The target was cytochrome b562 from Flavobacterium, or possibly one domain of it. Its binding site was a largely helical surface of mixed charged and nonpolar side chains, and the binder was an antibody Fv.

Target sequence: MKFVKFAVAIVAFLAFQNLQAQSATAKWAPLNEYHELLSKTFHPAEGGNLTPIKNSHDALVQKSEALDVTTMPADLKTSKAVENIAVLQKLTKKLSELITNRAPDVEIMRTFQNVHDVFHRIEESCNHPNR

Starting Fv: VH: QVQLVQSGAEVKKPGASVKVSCKASGYTYRRRVIEWVRQAPRQGLEWMGEIFQYPPFQRLNQKFKDRVTMTRDTSTSTVYMELSSLRSEDTAVYYCARFAVVWTFDYWGQGTLVTVSS VL: DIVMTQTPLSLSVTPGQPASISCRSSQSMRKKKSDNDAYWYLHKPGQPPQLLIYEVSLRASGVPDRFSGSGSGTDFTLKISRVEAEDVGVYYCMQSLRGTLTFGGGTKVEIK

Predicted starting complex, target first:
Amino acid sequence: MKFVKFAVAIVAFLAFQNLQAQSATAKWAPLNEYHELLSKTFHPAEGGNLTPIKNSHDALVQKSEALDVTTMPADLKTSKAVENIAVLQKLTKKLSELITNRAPDVEIMRTFQNVHDVFHRIEESCNHPNR
Amino acid sequence: QVQLVQSGAEVKKPGASVKVSCKASGYTYRRRVIEWVRQAPRQGLEWMGEIFQYPPFQRLNQKFKDRVTMTRDTSTSTVYMELSSLRSEDTAVYYCARFAVVWTFDYWGQGTLVTVSS
Amino acid sequence: DIVMTQTPLSLSVTPGQPASISCRSSQSMRKKKSDNDAYWYLHKPGQPPQLLIYEVSLRASGVPDRFSGSGSGTDFTLKISRVEAEDVGVYYCMQSLRGTLTFGGGTKVEIK
């Protein structure tokens, strides 16, 4: 009985710690889906290969539009995170427009870096809401 | 803290060259484009060009393309702007800057005064 | 190349009154405009320029909501709904078009 109660407390404590360490992308599926496509397209762009984002910019816009703050988990929903989601959506649309209009790669990359930075600020504000 | 730290003021003669450094620290060093802007006394801001650290894209204002060389050292997160064939009208404060990230401050170096006089 | 025309060249404003600054790119450019990447800066002597607005209408961090940006194509506007004493300085627009960055000539804002 004592060991069972102690083991249950240890498991509950470990589960509680895992819950606190859970990333925003794991808690909110649209954010994770955006992040997966962002990562697949941004890393090649850092090496000078913009073909992945040029092929996927419409899909990235769609994923940005799926970031509906009314469906956002309450524990992630800070005013900073909500504000930055709106900015991410605007910048993602601008990125897509630049690609559609055949802007120079340097212009595309500048906007893409801003998209990437905004996403990580959303992720930081959700994962570390007081840091 | 994000910082852009530039090299110190320089005095040059006409015909010489100057090389200004801009070292990035904090999140700015994480592969951002760096802009170069100058301001002559009692004049407006003038964009000189930009250099990416990743990928190594760059673009120069056509006005300066024959006199400006931009280089980078990714191991020290430092970019350089070299202006050659200096003239008295090149006397200015030269800034490196990272333009715009959403709700965060735009980051400018402290400026480097270059004086060209005989 | 692109010329950014900024008007007016100066403003003298009574505290608490609105101000409006316009910025127009010269054109054309060989093609139609496809870029709406406009920025607004406040420059006070002895300091680096301070970003106010980026991406046409987005306020930089710490910029009061009395500043707003708008526009599209070649025409952009900065509005200050109520000018305050700390708003004195020279305002610059900047636009990226076809990857060339160009500043406007500046608008000096003073308090009457």

Numbering runs sequentially along each chain rather than by an antibody scheme. All structures and binding effects, however credible, were computed and not measured.

Initially, heavy-chain E35 and E50 formed salt bridges with target R110, while heavy-chain F52 and F57 covered target V106 and M109. Each variant was built on and compared with the incumbent, the best design up to that point.

Variant 1 combined heavy-chain R31S in CDR-H1 with light-chain K33F in CDR-L1. R31 had made a backbone hydrogen bond to target Q113; K33 had no stable partner. Predicted affinity rose, and both mutations were kept. S31 made no lasting contact and a salt bridge to target K94 was lost, but F33 lay against target L98, N101 and A103, suggesting a benefit from burying nonpolar surface.

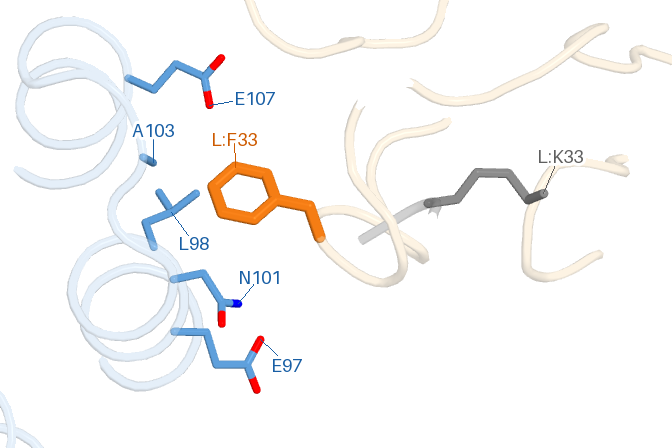
Light-chain K33F near target L98, N101 and A103, with the old side chain superposed in gray, the new in orange and target residues in blue. The close-ups each come from a single predicted structure, whose polar contacts are dashed; the text follows the consensus of the predictions, so the two can differ.

Variant 2 carried heavy-chain F52Q in CDR-H2 and light-chain D37E. F52 had contacted target V106, M109, R110 and Q113, and D37 had paired with target K94. Predicted affinity fell sharply. No reliable complex emerged, perhaps because polar glutamine could not replace the ring's broad packing.

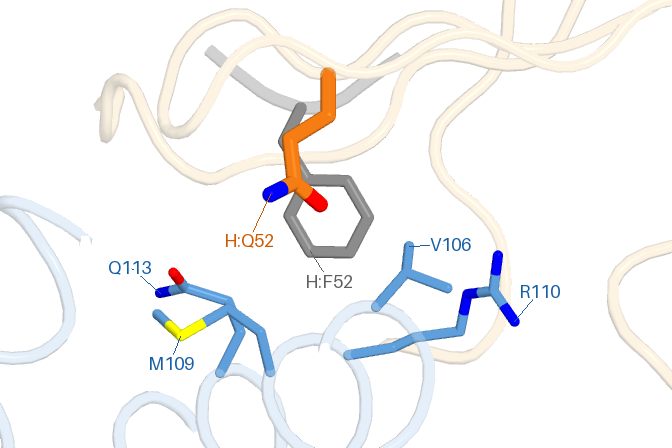
Heavy-chain F52Q with target V106, M109, R110 and Q113.

Variant 3 introduced heavy-chain R32Y and, in CDR-L3, light-chain L101Y. The old residues had only grazed target Q113 and R110, respectively. This design was predicted to bind much better and became the incumbent. Y32 remained marginal, but Y101 hydrogen-bonded to R110. Heavy-chain V33 also met R110, and heavy-chain S31 engaged target E46 and Q113, while some CDR-H2 contacts lapsed. Fuller enclosure of R110 and a resettled CDR-H1 may both have helped; neither mutation was tested alone.

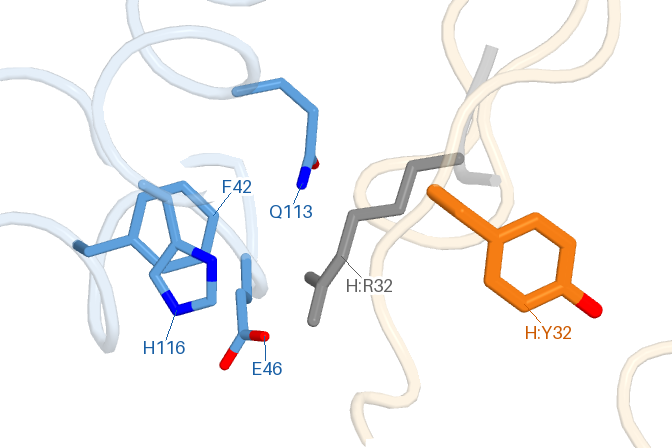
Heavy-chain R32Y with target F42, E46, Q113 and H116.

Variant 4 paired heavy-chain F52L with V101G in CDR-H3. F52 had rested on target V106, M109 and R110, and V101 on target N114. Predicted affinity was much lower. The Fv could not be placed with confidence; both mutations removed packing surface, and glycine may have loosened its loop.

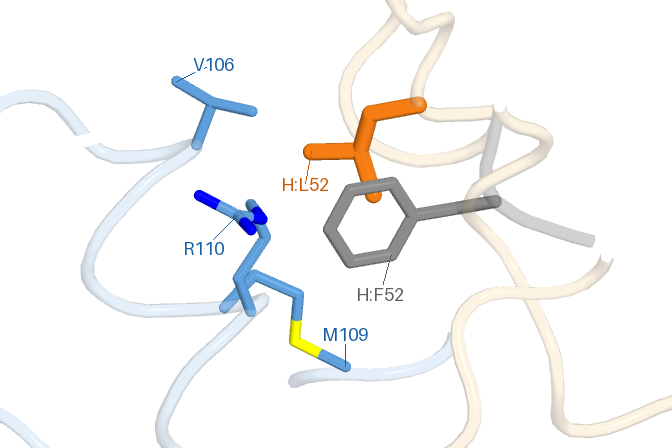
Heavy-chain F52L with target V106, M109 and R110.

Variant 5 repeated heavy-chain F52L at that same patch, alongside heavy-chain A100Y at a CDR-H3 position without steady contacts. Predicted affinity dropped steeply. The binding mode was again uncertain, consistent with a need for the F52 ring, although the added tyrosine could also have been responsible.

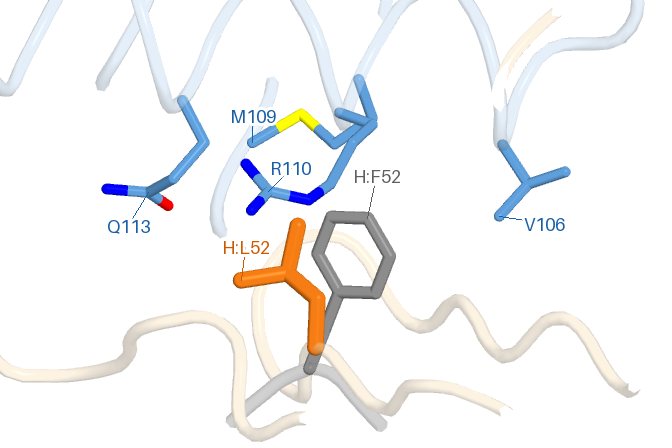
Heavy-chain F52L overlaid on the earlier pose, with target V106, M109, R110 and Q113.

Variant 6 joined heavy-chain A100Y to heavy-chain Y54K, replacing a ring that had leaned on target E46. It was predicted to bind far worse. K54 still reached E46 and Y100 met target L91 and N114, but CDR-H1 lost interactions with target E46 and H120. The new packing may have come at that loop's expense.

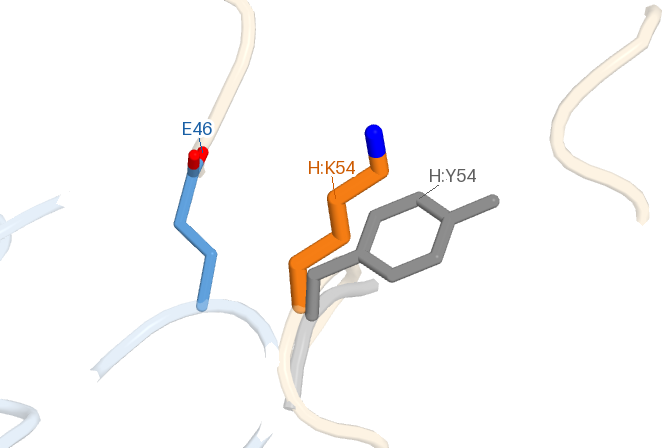
Heavy-chain Y54K with target E46.

Variant 7 combined heavy-chain A100Y with light-chain K31D; neither original residue had consistently touched the target. Predicted affinity fell greatly, and no dependable pose was found. The pattern across A100Y variants suggested that bulk was poorly accommodated there, though each carried another mutation.

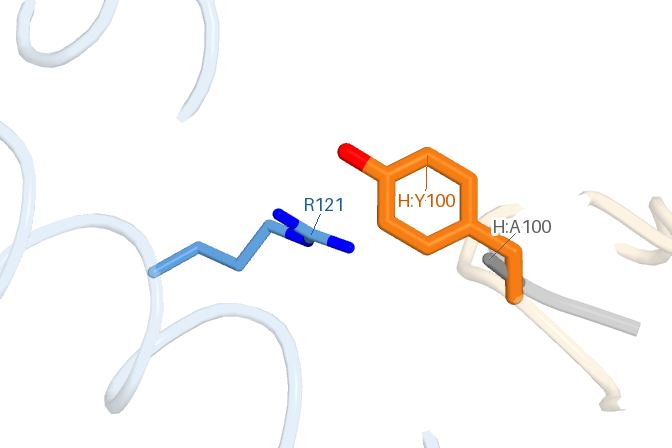
Heavy-chain A100Y with target R121.

Variant 8 carried heavy-chain V101L and light-chain N36T. V101 had packed against target N114, whereas N36 had no regular contact. Predicted affinity was essentially unchanged, and the incumbent stayed. L101 brushed target R110 and T36 remained unengaged, suggesting some tolerance at both positions.

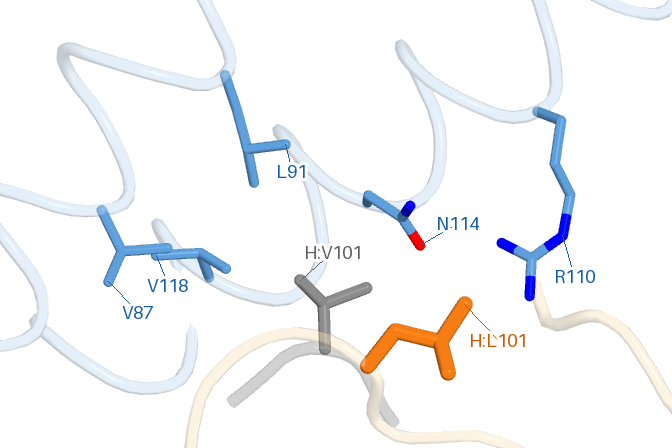
Heavy-chain V101L with target V87, L91, R110, N114 and V118.

Variant 9 introduced heavy-chain V102L and light-chain S34T, at residues that had contacted target V118 and K94, respectively. Predicted affinity was far lower. L102 reached target V87, L91 and N114, and T34 made only glancing contacts. Heavy-chain R98 lost its salt bridge to target D117, possibly because the longer leucine displaced CDR-H3.

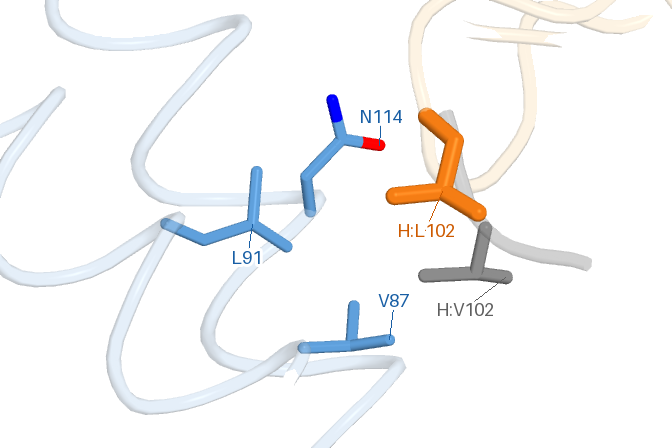
Heavy-chain V102L, old binder superposed, with target V87, L91 and N114.

Variant 10 contained heavy-chain R59K and V101I. R59 had lain against target V106 and R110, despite the latter's like charge, and V101 against target N114. Predicted affinity fell. The pose shifted, both new residues made scant contact, and heavy-chain E35 lost its bridge to R110. Arginine's packing may have outweighed its charge penalty.

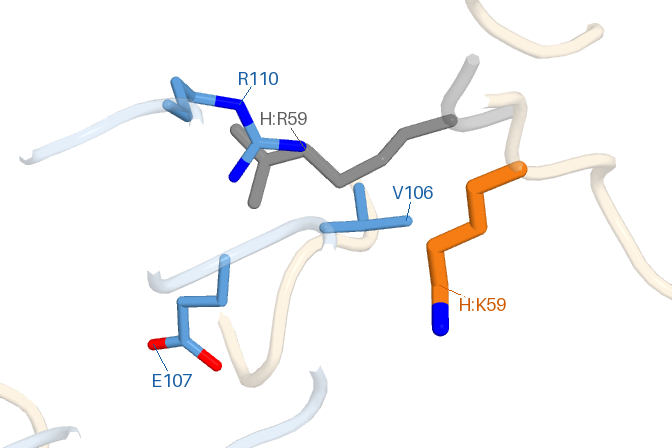
Heavy-chain R59K with target V106, E107 and R110.

Variant 11 paired heavy-chain E50Q with the light-chain framework mutation Y54T. E50 had formed a salt bridge with target R110, and Y54 had skimmed target E83 and N84. The design was predicted to bind much worse. It yielded no trustworthy structure, but neutralizing a partner of R110 was a plausible cause.

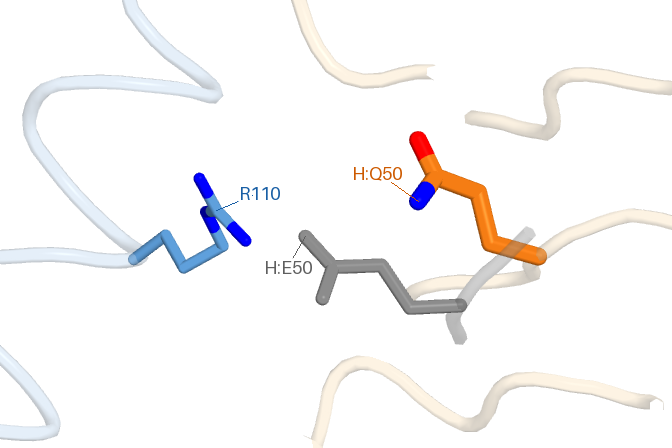
Heavy-chain E50Q with target R110.

Variant 12 made the heavy-chain mutations Q58M and V102E. Q58 had lightly touched target V106, and V102 had sat against target V118. A large fall in predicted affinity followed. M58 found no partner, E102 only grazed target N114 and R121, and heavy-chain S31 lost contacts with target F42, E46 and Q113. A carboxylate probably suited the valine's nonpolar site poorly.

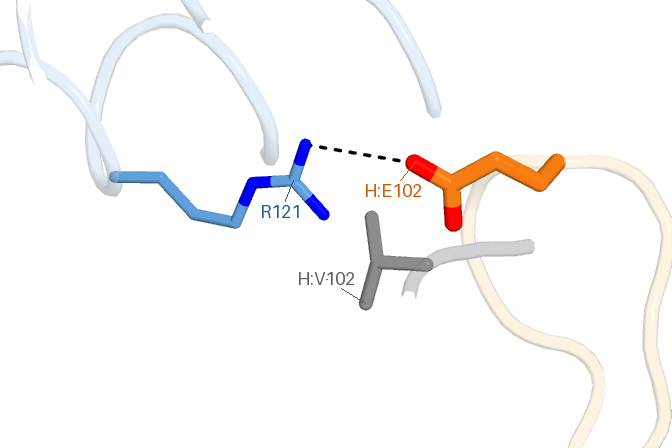
Heavy-chain V102E, old binder superposed, with target R121.

Variant 13 altered CDR-H1 through heavy-chain Y29R and S31Q. Y29 had packed against target H116 and H120, hydrogen-bonding to the latter; S31 had contacted target F42, E46 and Q113. Predicted affinity was lower. R29 retained only packing with H120, and Q31 only with Q113, so lost hydrogen bonds likely contributed.

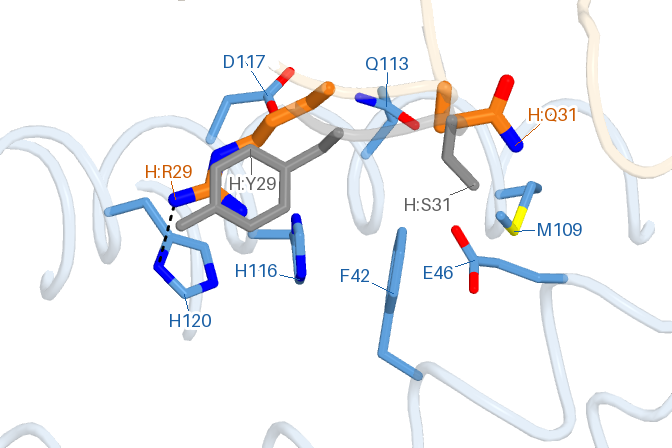
Heavy-chain Y29R and S31Q with target F42, E46, Q113, H116 and H120.

Variant 14 combined heavy-chain Y29F, at the same histidine contact, with heavy-chain T104E, where threonine had scarcely reached target R121. Predicted affinity declined sharply. Phenylalanine lacks tyrosine's hydrogen-bonding hydroxyl, but without a reliable pose this explanation remained tentative.

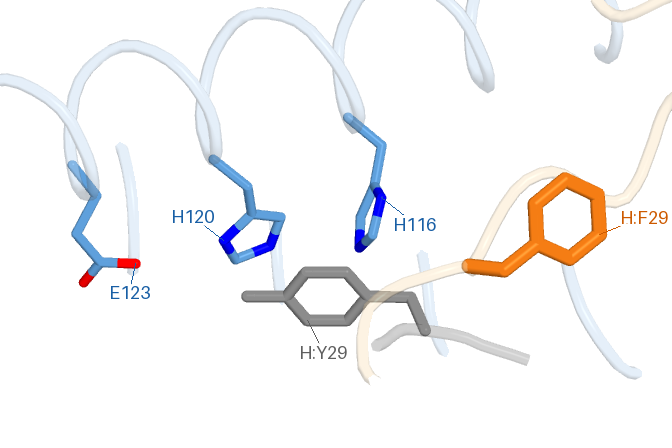
Heavy-chain Y29F overlaid on the earlier pose, with target H116, H120 and E123.

Variant 15 carried heavy-chain V102L and light-chain Y101F. V102 had contacted target V118, and Y101 had hydrogen-bonded to target R110. It was predicted to bind worse. L102 made only faint contacts, F101 lay against R110 without the hydrogen bond, and heavy-chain E35 lost its salt bridge. Both poorer packing and fewer polar partners for R110 may have mattered.

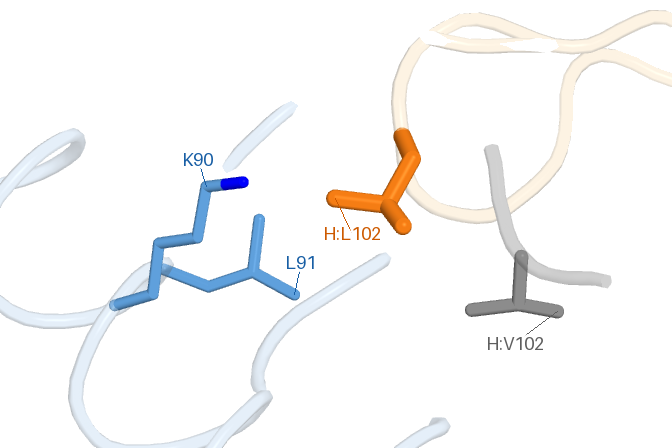
Heavy-chain V102L, old binder superposed, with target K90 and L91.

Variant 16 paired heavy-chain Y54S and T104E, replacing the ring against target E46 and the threonine near target R121. Predicted affinity decreased. S54 hydrogen-bonded to the E46 backbone and E104 formed a salt bridge with R121, but these apparently did not offset the loss of ring packing and of the heavy-chain S31 hydrogen bond to E46.

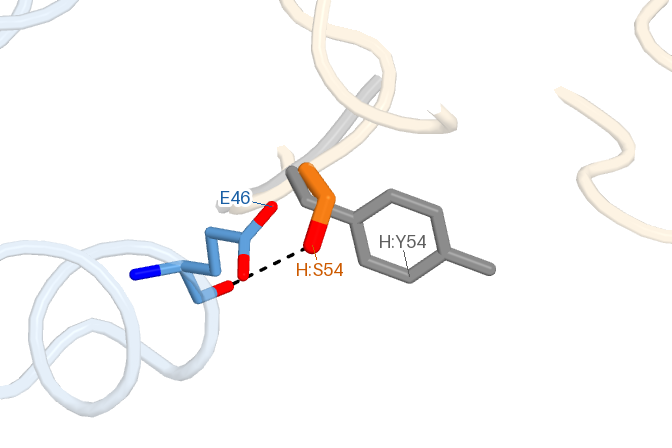
Heavy-chain Y54S with target E46.

Variant 17 combined heavy-chain R59K with light-chain S34M. R59 had packed against target V106 and R110, and S34 against target K94. Predicted affinity was lower than the incumbent's. K59 merely brushed V106, and M34 target E97, suggesting that neither replaced the lost packing.

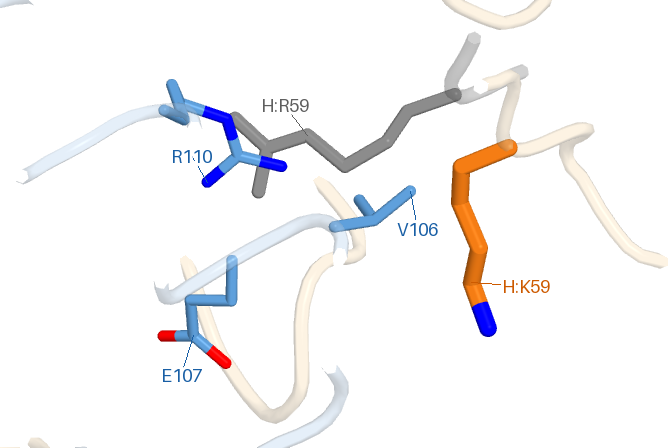
Heavy-chain R59K beside target V106, E107 and R110.

The best design overall was variant 3, carrying heavy-chain R31S and R32Y and light-chain K33F and L101Y. Its modelled interface was confident, and its predicted affinity was much higher than that of the starting Fv.

Final Fv: VH: QVQLVQSGAEVKKPGASVKVSCKASGYTYRSYVIEWVRQAPRQGLEWMGEIFQYPPFQRLNQKFKDRVTMTRDTSTSTVYMELSSLRSEDTAVYYCARFAVVWTFDYWGQGTLVTVSS VL: DIVMTQTPLSLSVTPGQPASISCRSSQSMRKKFSDNDAYWYLHKPGQPPQLLIYEVSLRASGVPDRFSGSGSGTDFTLKISRVEAEDVGVYYCMQSLRGTYTFGGGTKVEIK

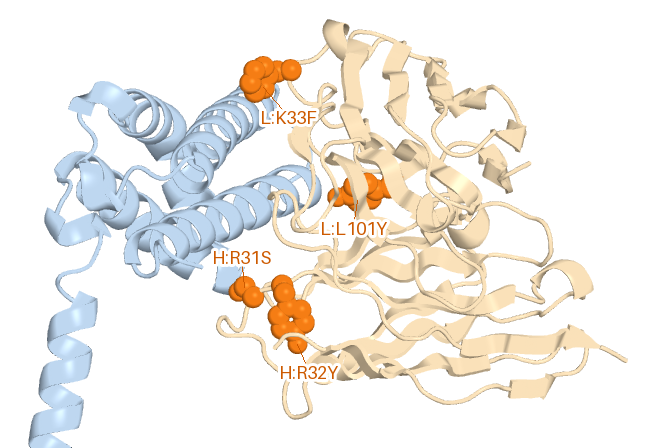
The final complex, with the target in pale blue, the binder in pale orange and mutated side chains as orange spheres.

The predictions favored a binder that surrounded target R110 with acids at heavy-chain 35 and 50 and a tyrosine at light-chain 101, and covered target V106 and M109 with aromatic rings at heavy-chain 52 and 57. Around this core, they favored heavy-chain Y29 against target H116 and H120, small polar S31 and aromatic Y54 against target E46, arginine at heavy-chain 59, and compact nonpolar V102 in CDR-H3 against target V118. Light-chain F33 added packing, ultimately against target E97, while heavy-chain R98 and light-chain D37 paired with target D117 and K94, respectively.

Because mutations came in pairs, these individual roles remained inferences. The predictions argued against removing the interface rings or tyrosine hydroxyls, neutralizing heavy-chain E50, and enlarging heavy-chain 100 or 102. New contacts, even a salt bridge, did not by themselves raise predicted affinity.